Designing a minibinder against a YlxR family protein from Agrococcus

Target sequence: MRTCLGCRKREAPSELLRLVARAGFATADQRRRLPGRGAWVHPTAECLAKAEPRLRRALKSDALDTSHLREYAELDSTESQNEGMKHTMDN

Starting binder sequence: QHPFIVFEGKNPDDEEIEVDQFGYHFKARLRIVKKRPFLIATYKSGKVREFLLEFVGSPKKVAGREFVRAKAFKKKKPIIEVAMPYEWLLLQ

A model of the two together, with the target as the first chain:
Amino acid sequence: MRTCLGCRKREAPSELLRLVARAGFATADQRRRLPGRGAWVHPTAECLAKAEPRLRRALKSDALDTSHLREYAELDSTESQNEGMKHTMDN
Amino acid sequence: QHPFIVFEGKNPDDEEIEVDQFGYHFKARLRIVKKRPFLIATYKSGKVREFLLEFVGSPKKVAGREFVRAKAFKKKKPIIEVAMPYEWLLLQ
Repeated sequence: MRTCLGCRKREAPSELLRLVARAGFATADQRRRLPGRGAWVHPTAECLAKAEPRLRRALKSDALDTSHLREYAELDSTESQNEGMKHTMDN
Repeated sequence: QHPFIVFEGKNPDDEEIEVDQFGYHFKARLRIVKKRPFLIATYKSGKVREFLLEFVGSPKKVAGREFVRAKAFKKKKPIIEVAMPYEWLLLQ
């Protein structure tokens, strides 16, 4: 179980996005392969917005760039953007 | 939601990043031709796809290093975003 940094609810890790600091950017790490301290957040507009101001302290990175996360919140809908890149396996 | 991929190496020829975000699984490399960036995605099947990236915004200093951001679009919707070191564009 992991606690969402946005809403503070406990969830199975598979329900949350893991964020780490890479080169100063908040970067998603679904395979949990990237080293370092992680923060866990529901991949929803609400939780990402609530988590964003807390990420620098959570990841111990004062210079963290989180700007792309606001874009996730703005694009958090059932749009067709997933169609072009959802080929995780050969056809 | 779409992958955000950070390239942080010394040059694009030496960096390959495994992407596993939002159901997208592939290995990513950048190729820059005449200052035009392409994302090269290699899937586990061995299939390779190329995505032309369009620069977005201005160079920005992040954690002491200058980065530029670029996106691939499909039907005017972003499907991939990258951040790459600005100096990769200054290479000949």

All structures and outcomes here are computed predictions, and none is measured.

1. The starting design is the current lead. Its D20, on strand 2, forms a salt bridge with target R31, while K74, on strand 7, has no lasting target contact. Do D20E and K74E together favour or disfavour binding? Result: They are predicted to favour it, and this candidate becomes the current lead. The longer E20 lies against target Q30 instead, E74 stays free, and binder Y24 leaves target M85. These contacts neither explain the gain nor single out one replacement.

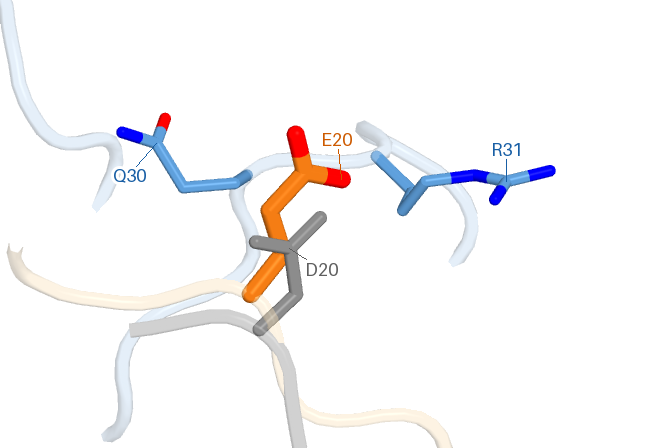
D20E beside target Q30 and R31, with the old side chain gray, the new one orange and target residues blue. Each close-up shows one of several predicted models, with close polar atoms joined by dashes; a bond that most other predictions lack is treated as absent in the text.

2. The binder's N-terminal Q1 rests on target Y72, and R69, on strand 7, makes polar contacts with target S67 and E71. Is binding enhanced by Q1V with R69S? Result: No, predicted binding is essentially unaltered, and the current lead stands. The binder shifts, V1 adds contacts with target T44, A45 and N82, and S69 loses touch. A gain and a loss may be cancelling.

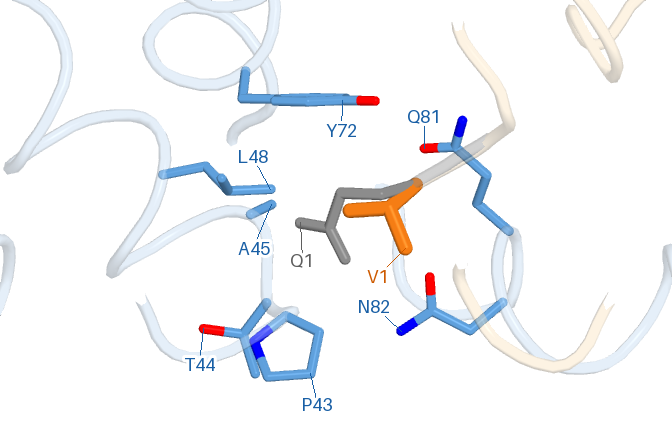
Q1V with target T44, A45, Y72 and N82.

3. Gain, loss or no change from Q1P alone, replacing the binder glutamine that touches target Y72? Result: A predicted gain, making this the current lead. P1 nestles against target T44, A45, L48 and Y72, and its backbone hydrogen-bonds to N82. A compact, nonpolar ring probably suits this largely hydrophobic patch better than a flexible amide.

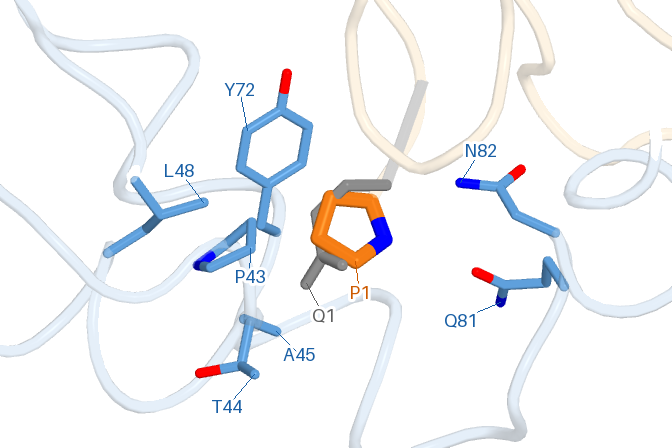
Q1P with target T44, A45, L48 and Y72.

4. Binder V62, on strand 6, sits against target G24 and F25. What consequence does V62A have? Result: Predicted binding becomes much weaker, so the candidate is dropped. A62 only grazes target A23. Removing two methyl groups probably leaves a gap beside the F25 ring.

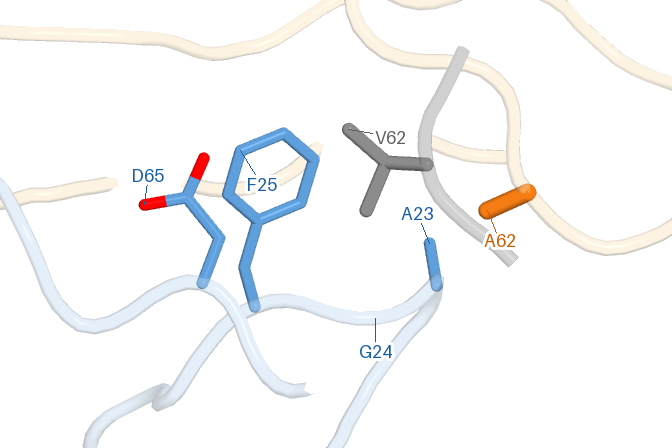
V62A with target A23, G24 and F25.

5. Binder E18, on strand 2, and K71, on strand 7, form salt bridges with target R31 and E71 respectively. Does E18K with K71H make a stronger binder, a weaker one, or no change? Result: A weaker binder is predicted, and the current lead stays. Both bridges vanish. K18 gains a backbone hydrogen bond to target Q30 but puts positive charge near R31, so poorer charge pairing is a likely cause.

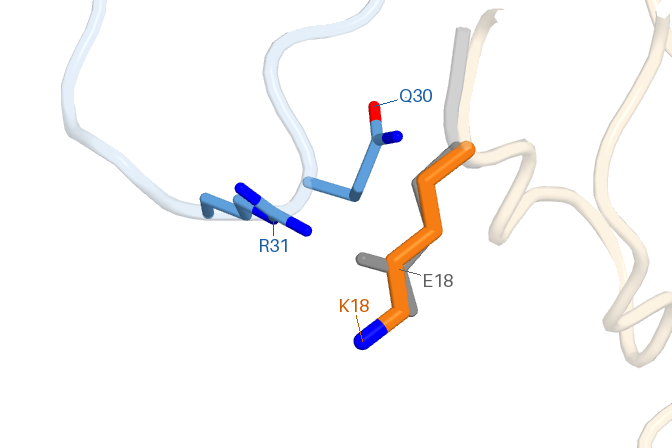
E18K with target Q30 and R31.

6. Binder Y43, on strand 4, brushes target D90, while R69 now pairs with target D65 and hydrogen-bonds to S67. Comment on whether Y43Q with R69E favours binding. Result: The pair is predicted to disfavour it strongly and is discarded. Q43 only skims target M89. E69 hydrogen-bonds to target H68 but lies near the acidic D65, and the binder shifts, loosening its N-terminal contacts. Since serine was tolerated here alongside Q1V, repulsion may matter more than losing arginine, though Y43Q could contribute.

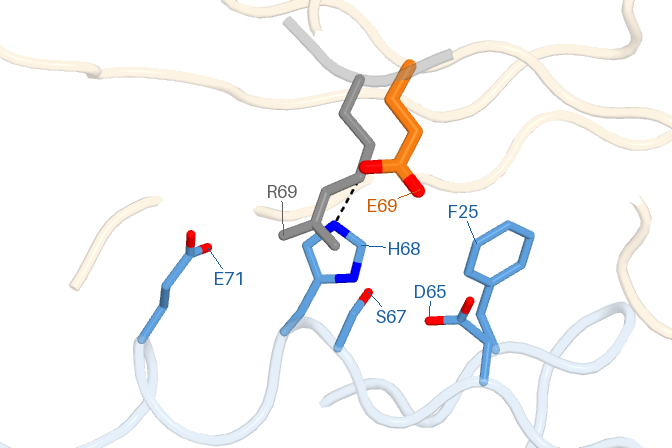
R69E with target D65, S67 and H68.

7. Binder P3, in the N-terminal loop, has only slight contact with target Y72. Is binding enhanced by P3F? Result: No, it is predicted to be greatly diminished, so P3 stays. F3 finds no steady partner, the binder moves, and P1 loses target T44, L48 and Y72. Proline's rigid backbone may hold the terminus in position.

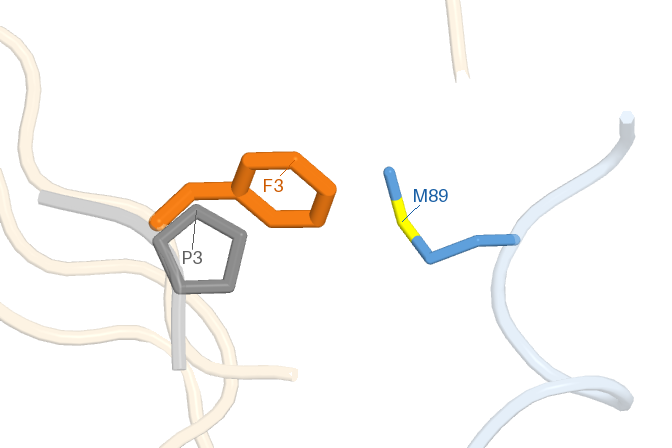
P3F with target M89.

8. Binder F67, on strand 7, touches target A23 and F25, and A83, on strand 8, also meets F25. Gain, loss or no change from F67P with A83I? Result: A large predicted loss, and neither is kept. The candidate cannot be placed reliably on the target, so its contacts are unknown. Proline may disrupt the strand, or isoleucine may crowd F25.

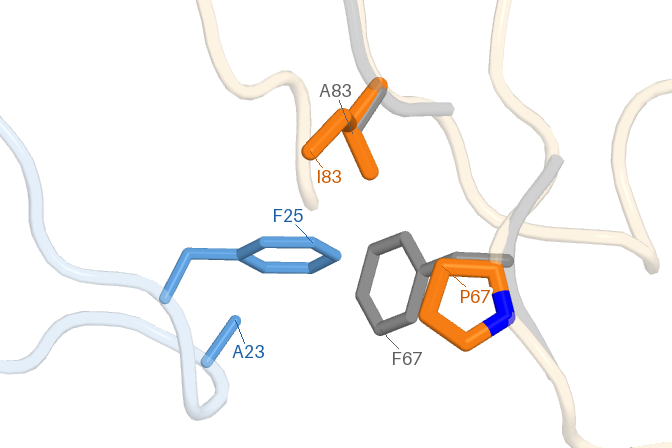
F67P and A83I laid onto the earlier design's pose, with target A23 and F25.

9. Binder R49, on strand 5, grazes target M85, and E81, on strand 8, lies near the like-charged target E71. What consequence do R49Y and E81R have? Result: Modelled binding becomes much weaker, leaving the current lead in place. R81 does form a salt bridge with target E71, and Y49 brushes H87, but the binder shifts and loses contacts at positions 1 and 2. That displacement may outweigh the new charge pair.

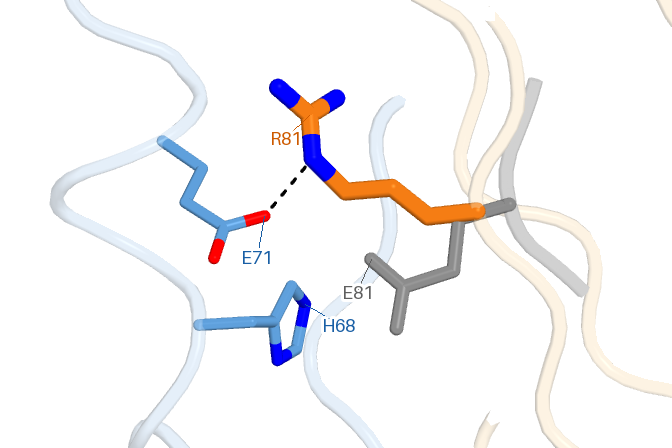
E81R with target H68 and E71.

10. Binder V6, on strand 1, touches target F25 and T27, while loop residue E8 lies against target R22 and A23, forming a salt bridge with R22. Sort V6M with E8L as stronger, weaker or no change. Result: A much weaker binder is predicted, and it is set aside. Both residues keep their neighbours, but R22 loses its bridges to binder positions 8 and 15, and P1 slips off target T44 and L48. Either lost charge pairing or methionine's extra length could be responsible.

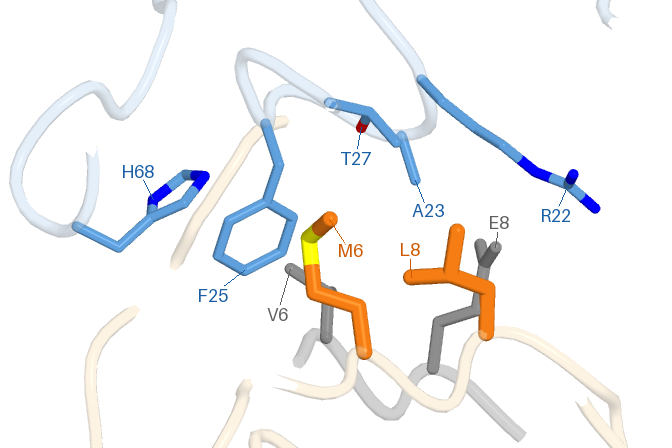
V6M and E8L with target R22, A23, F25 and T27.

11. Binder H2, in the N-terminal loop, leans on target Y72 and hydrogen-bonds to it through the backbone. Does H2W favour or disfavour binding? Result: It is predicted to favour binding and gives the new current lead. W2 keeps the hydrogen bond and spreads across E71, Y72 and L75 on a target helix. Its broad ring probably buries more nonpolar surface.

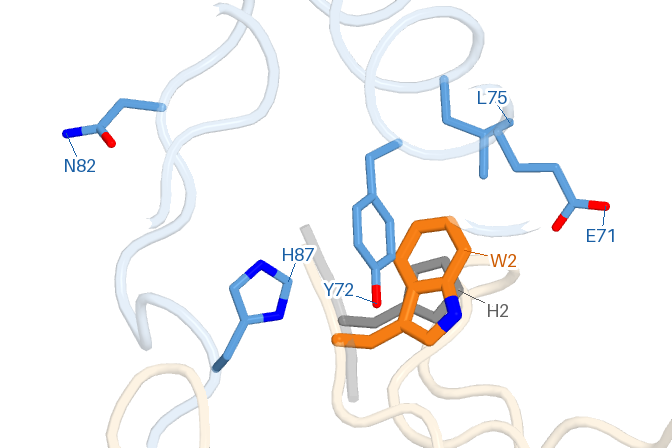
H2W with target E71, Y72 and L75.

12. Is binding enhanced by W2L, which replaces the binder ring covering target E71, Y72 and L75? Result: No, predicted binding is greatly diminished, and W2 is retained. L2 keeps only the backbone hydrogen bond, and binder P78 loses target L75. Hydrophobicity alone seems insufficient without a wide, flat side chain.

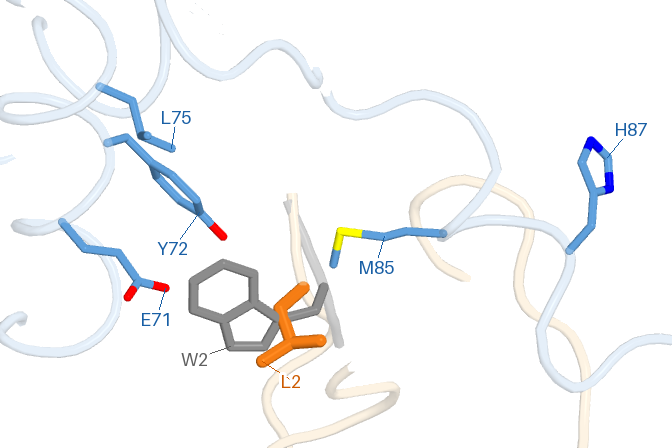
W2L with target E71, Y72 and L75.

13. Binder F51, on strand 5, has no consistent contact with the target. Gain, loss or no change from F51Q? Result: No change is predicted, and the current lead stands. Q51 is equally uninvolved, which probably explains the tolerance.

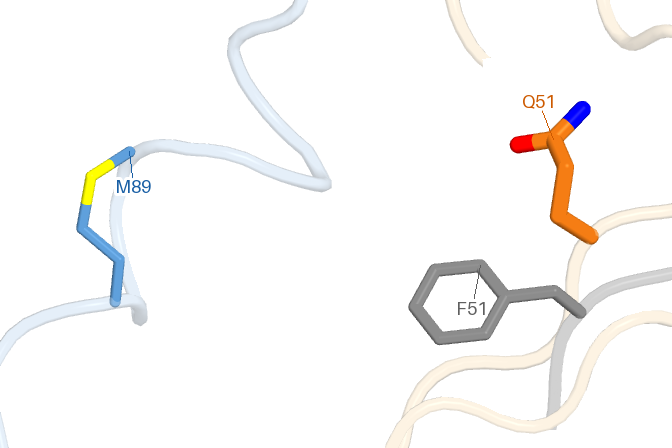
F51Q with target M89.

14. Binder K47, on strand 5, only brushes target D90 and N91. What consequence does K47Y have? Result: Essentially none for predicted binding, and it is not adopted. Y47 just grazes D90, suggesting that this contact with the target's tail contributes little.

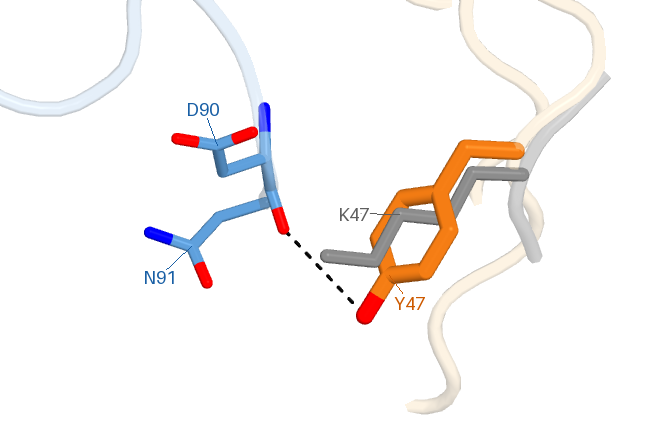
K47Y with target D90 and N91.

15. Binder loop residue F22 fits among target L17, P43, L48 and Y72, while K47 skims the target's tail. Sort F22W with K47H as stronger, weaker or no change. Result: A much weaker binder is predicted, so both are dropped. W22 meets the same residues and H47 remains peripheral, but binder P1 and P78 lose target T44 and L75 respectively. Because position 47 tolerated tyrosine, an oversized W22 is the likelier cause.

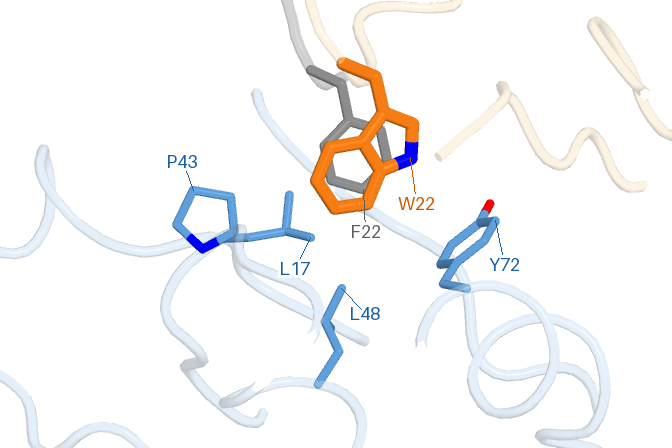
F22W with target L17, P43, L48 and Y72.

16. Binder K77, on strand 8, has no stable target partner in the current lead. Does K77E favour or disfavour binding? Result: It is predicted to do neither and is not carried forward. E77 also makes no lasting contact, so the charge here seems unimportant.

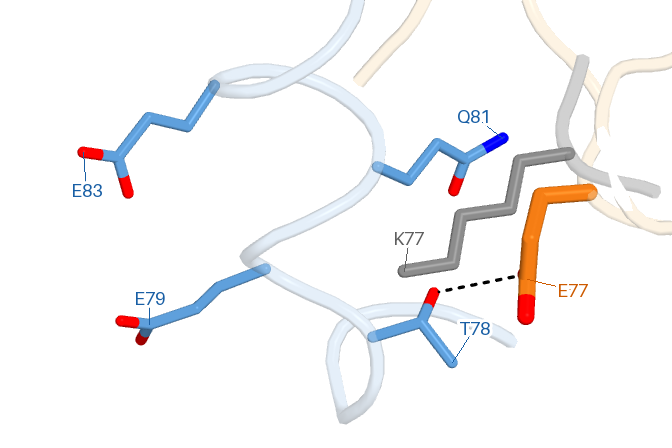
K77E with target T78, E79, Q81 and E83.

17. Binder E8 touches target A23 and forms a salt bridge with R22. Is binding enhanced by E8L alone? Result: No, predicted binding is essentially unaltered, and E8 stays. L8 keeps both neighbours without the bridge, which therefore seems dispensable. This points toward V6M as the problem in candidate 10, although that design lacked W2.

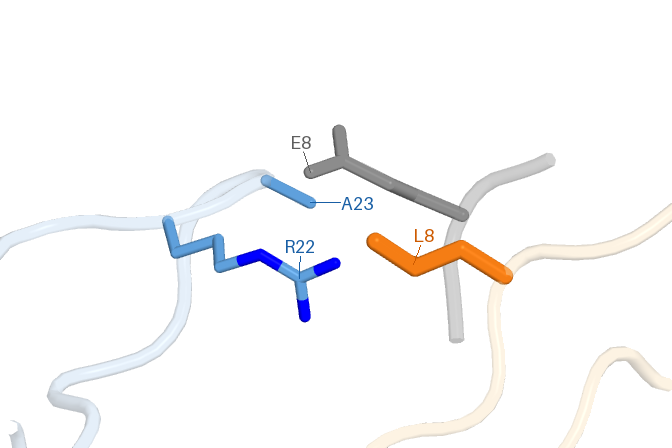
E8L with target R22 and A23.

18. Binder W2 spans target E71, Y72 and L75, and K60, on strand 6, pairs with target D65. Gain, loss or no change from W2V with K60I? Result: A large predicted loss, and the current lead is kept. V2 hardly reaches Y72, and although I60 meets target F25, D65 loses its bridges to binder positions 60 and 69. Shrinking position 2 could suffice, as with W2L, but K60I may add to the loss.

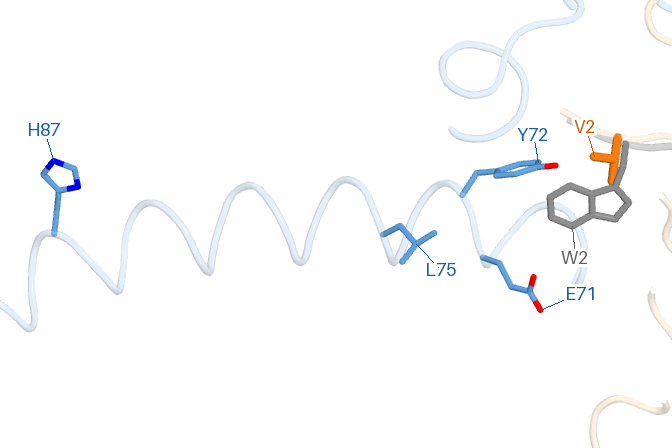
W2V with target E71, Y72 and L75.

19. Binder P1 rests on target T44, A45 and Y72, and E18 forms a salt bridge with target R31. What consequence do P1K and E18D have? Result: Predicted binding becomes much weaker, and neither is kept. K1 gains a bridge to target D76 but loses A45, while the shorter D18 scarcely reaches R31. Either replacement could be responsible.

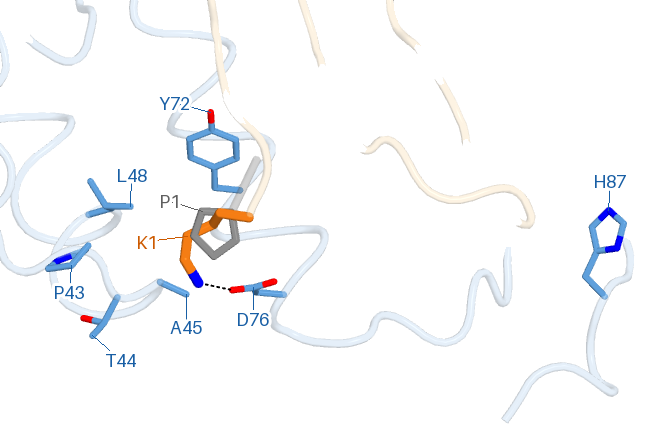
P1K with target T44, A45, Y72 and D76.

The best design is candidate 11, which carries Q1P, H2W, D20E and K74E and is predicted to bind far better than the start.

Final binder sequence: PWPFIVFEGKNPDDEEIEVEQFGYHFKARLRIVKKRPFLIATYKSGKVREFLLEFVGSPKKVAGREFVRAKAFEKKKPIIEVAMPYEWLLLQ

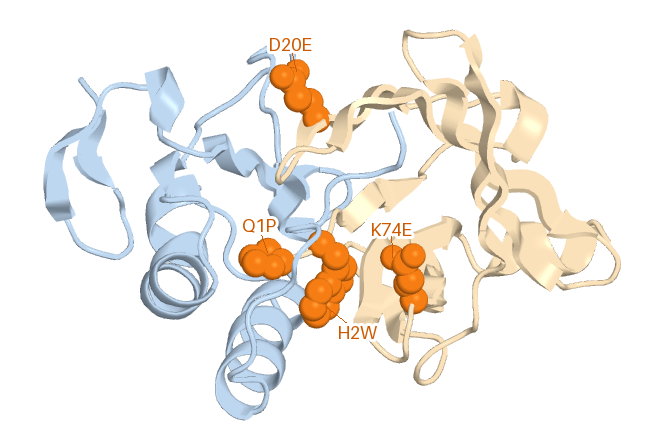
The final complex, with the target pale blue, the binder pale orange and side chains that differ from the start as orange spheres.

The predictions favour a binder that closely covers two nonpolar areas of this target. Around target Y72, they favour compact proline at binder position 1, broad tryptophan at 2 and probably phenylalanine at 22, with P3 apparently supporting the terminus. Around target F25, binder F4, V6, V62, F67 and A83 supply the contacts, with the clearest evidence for valine at 62.

Complementary charges also appear useful, though they were only changed in pairs: glutamate at binder position 18 for target R31, and basic residues at 60 and 69 for target D65 and at 71 for target E71. Binder positions 8, 47, 51 and 77 each tolerate the single replacement tried. The predictions argue against small aliphatic residues at 2, alanine at 62 and phenylalanine at 3, and less certainly against extra bulk at 6 or 22 and like charges facing target R31 or D65.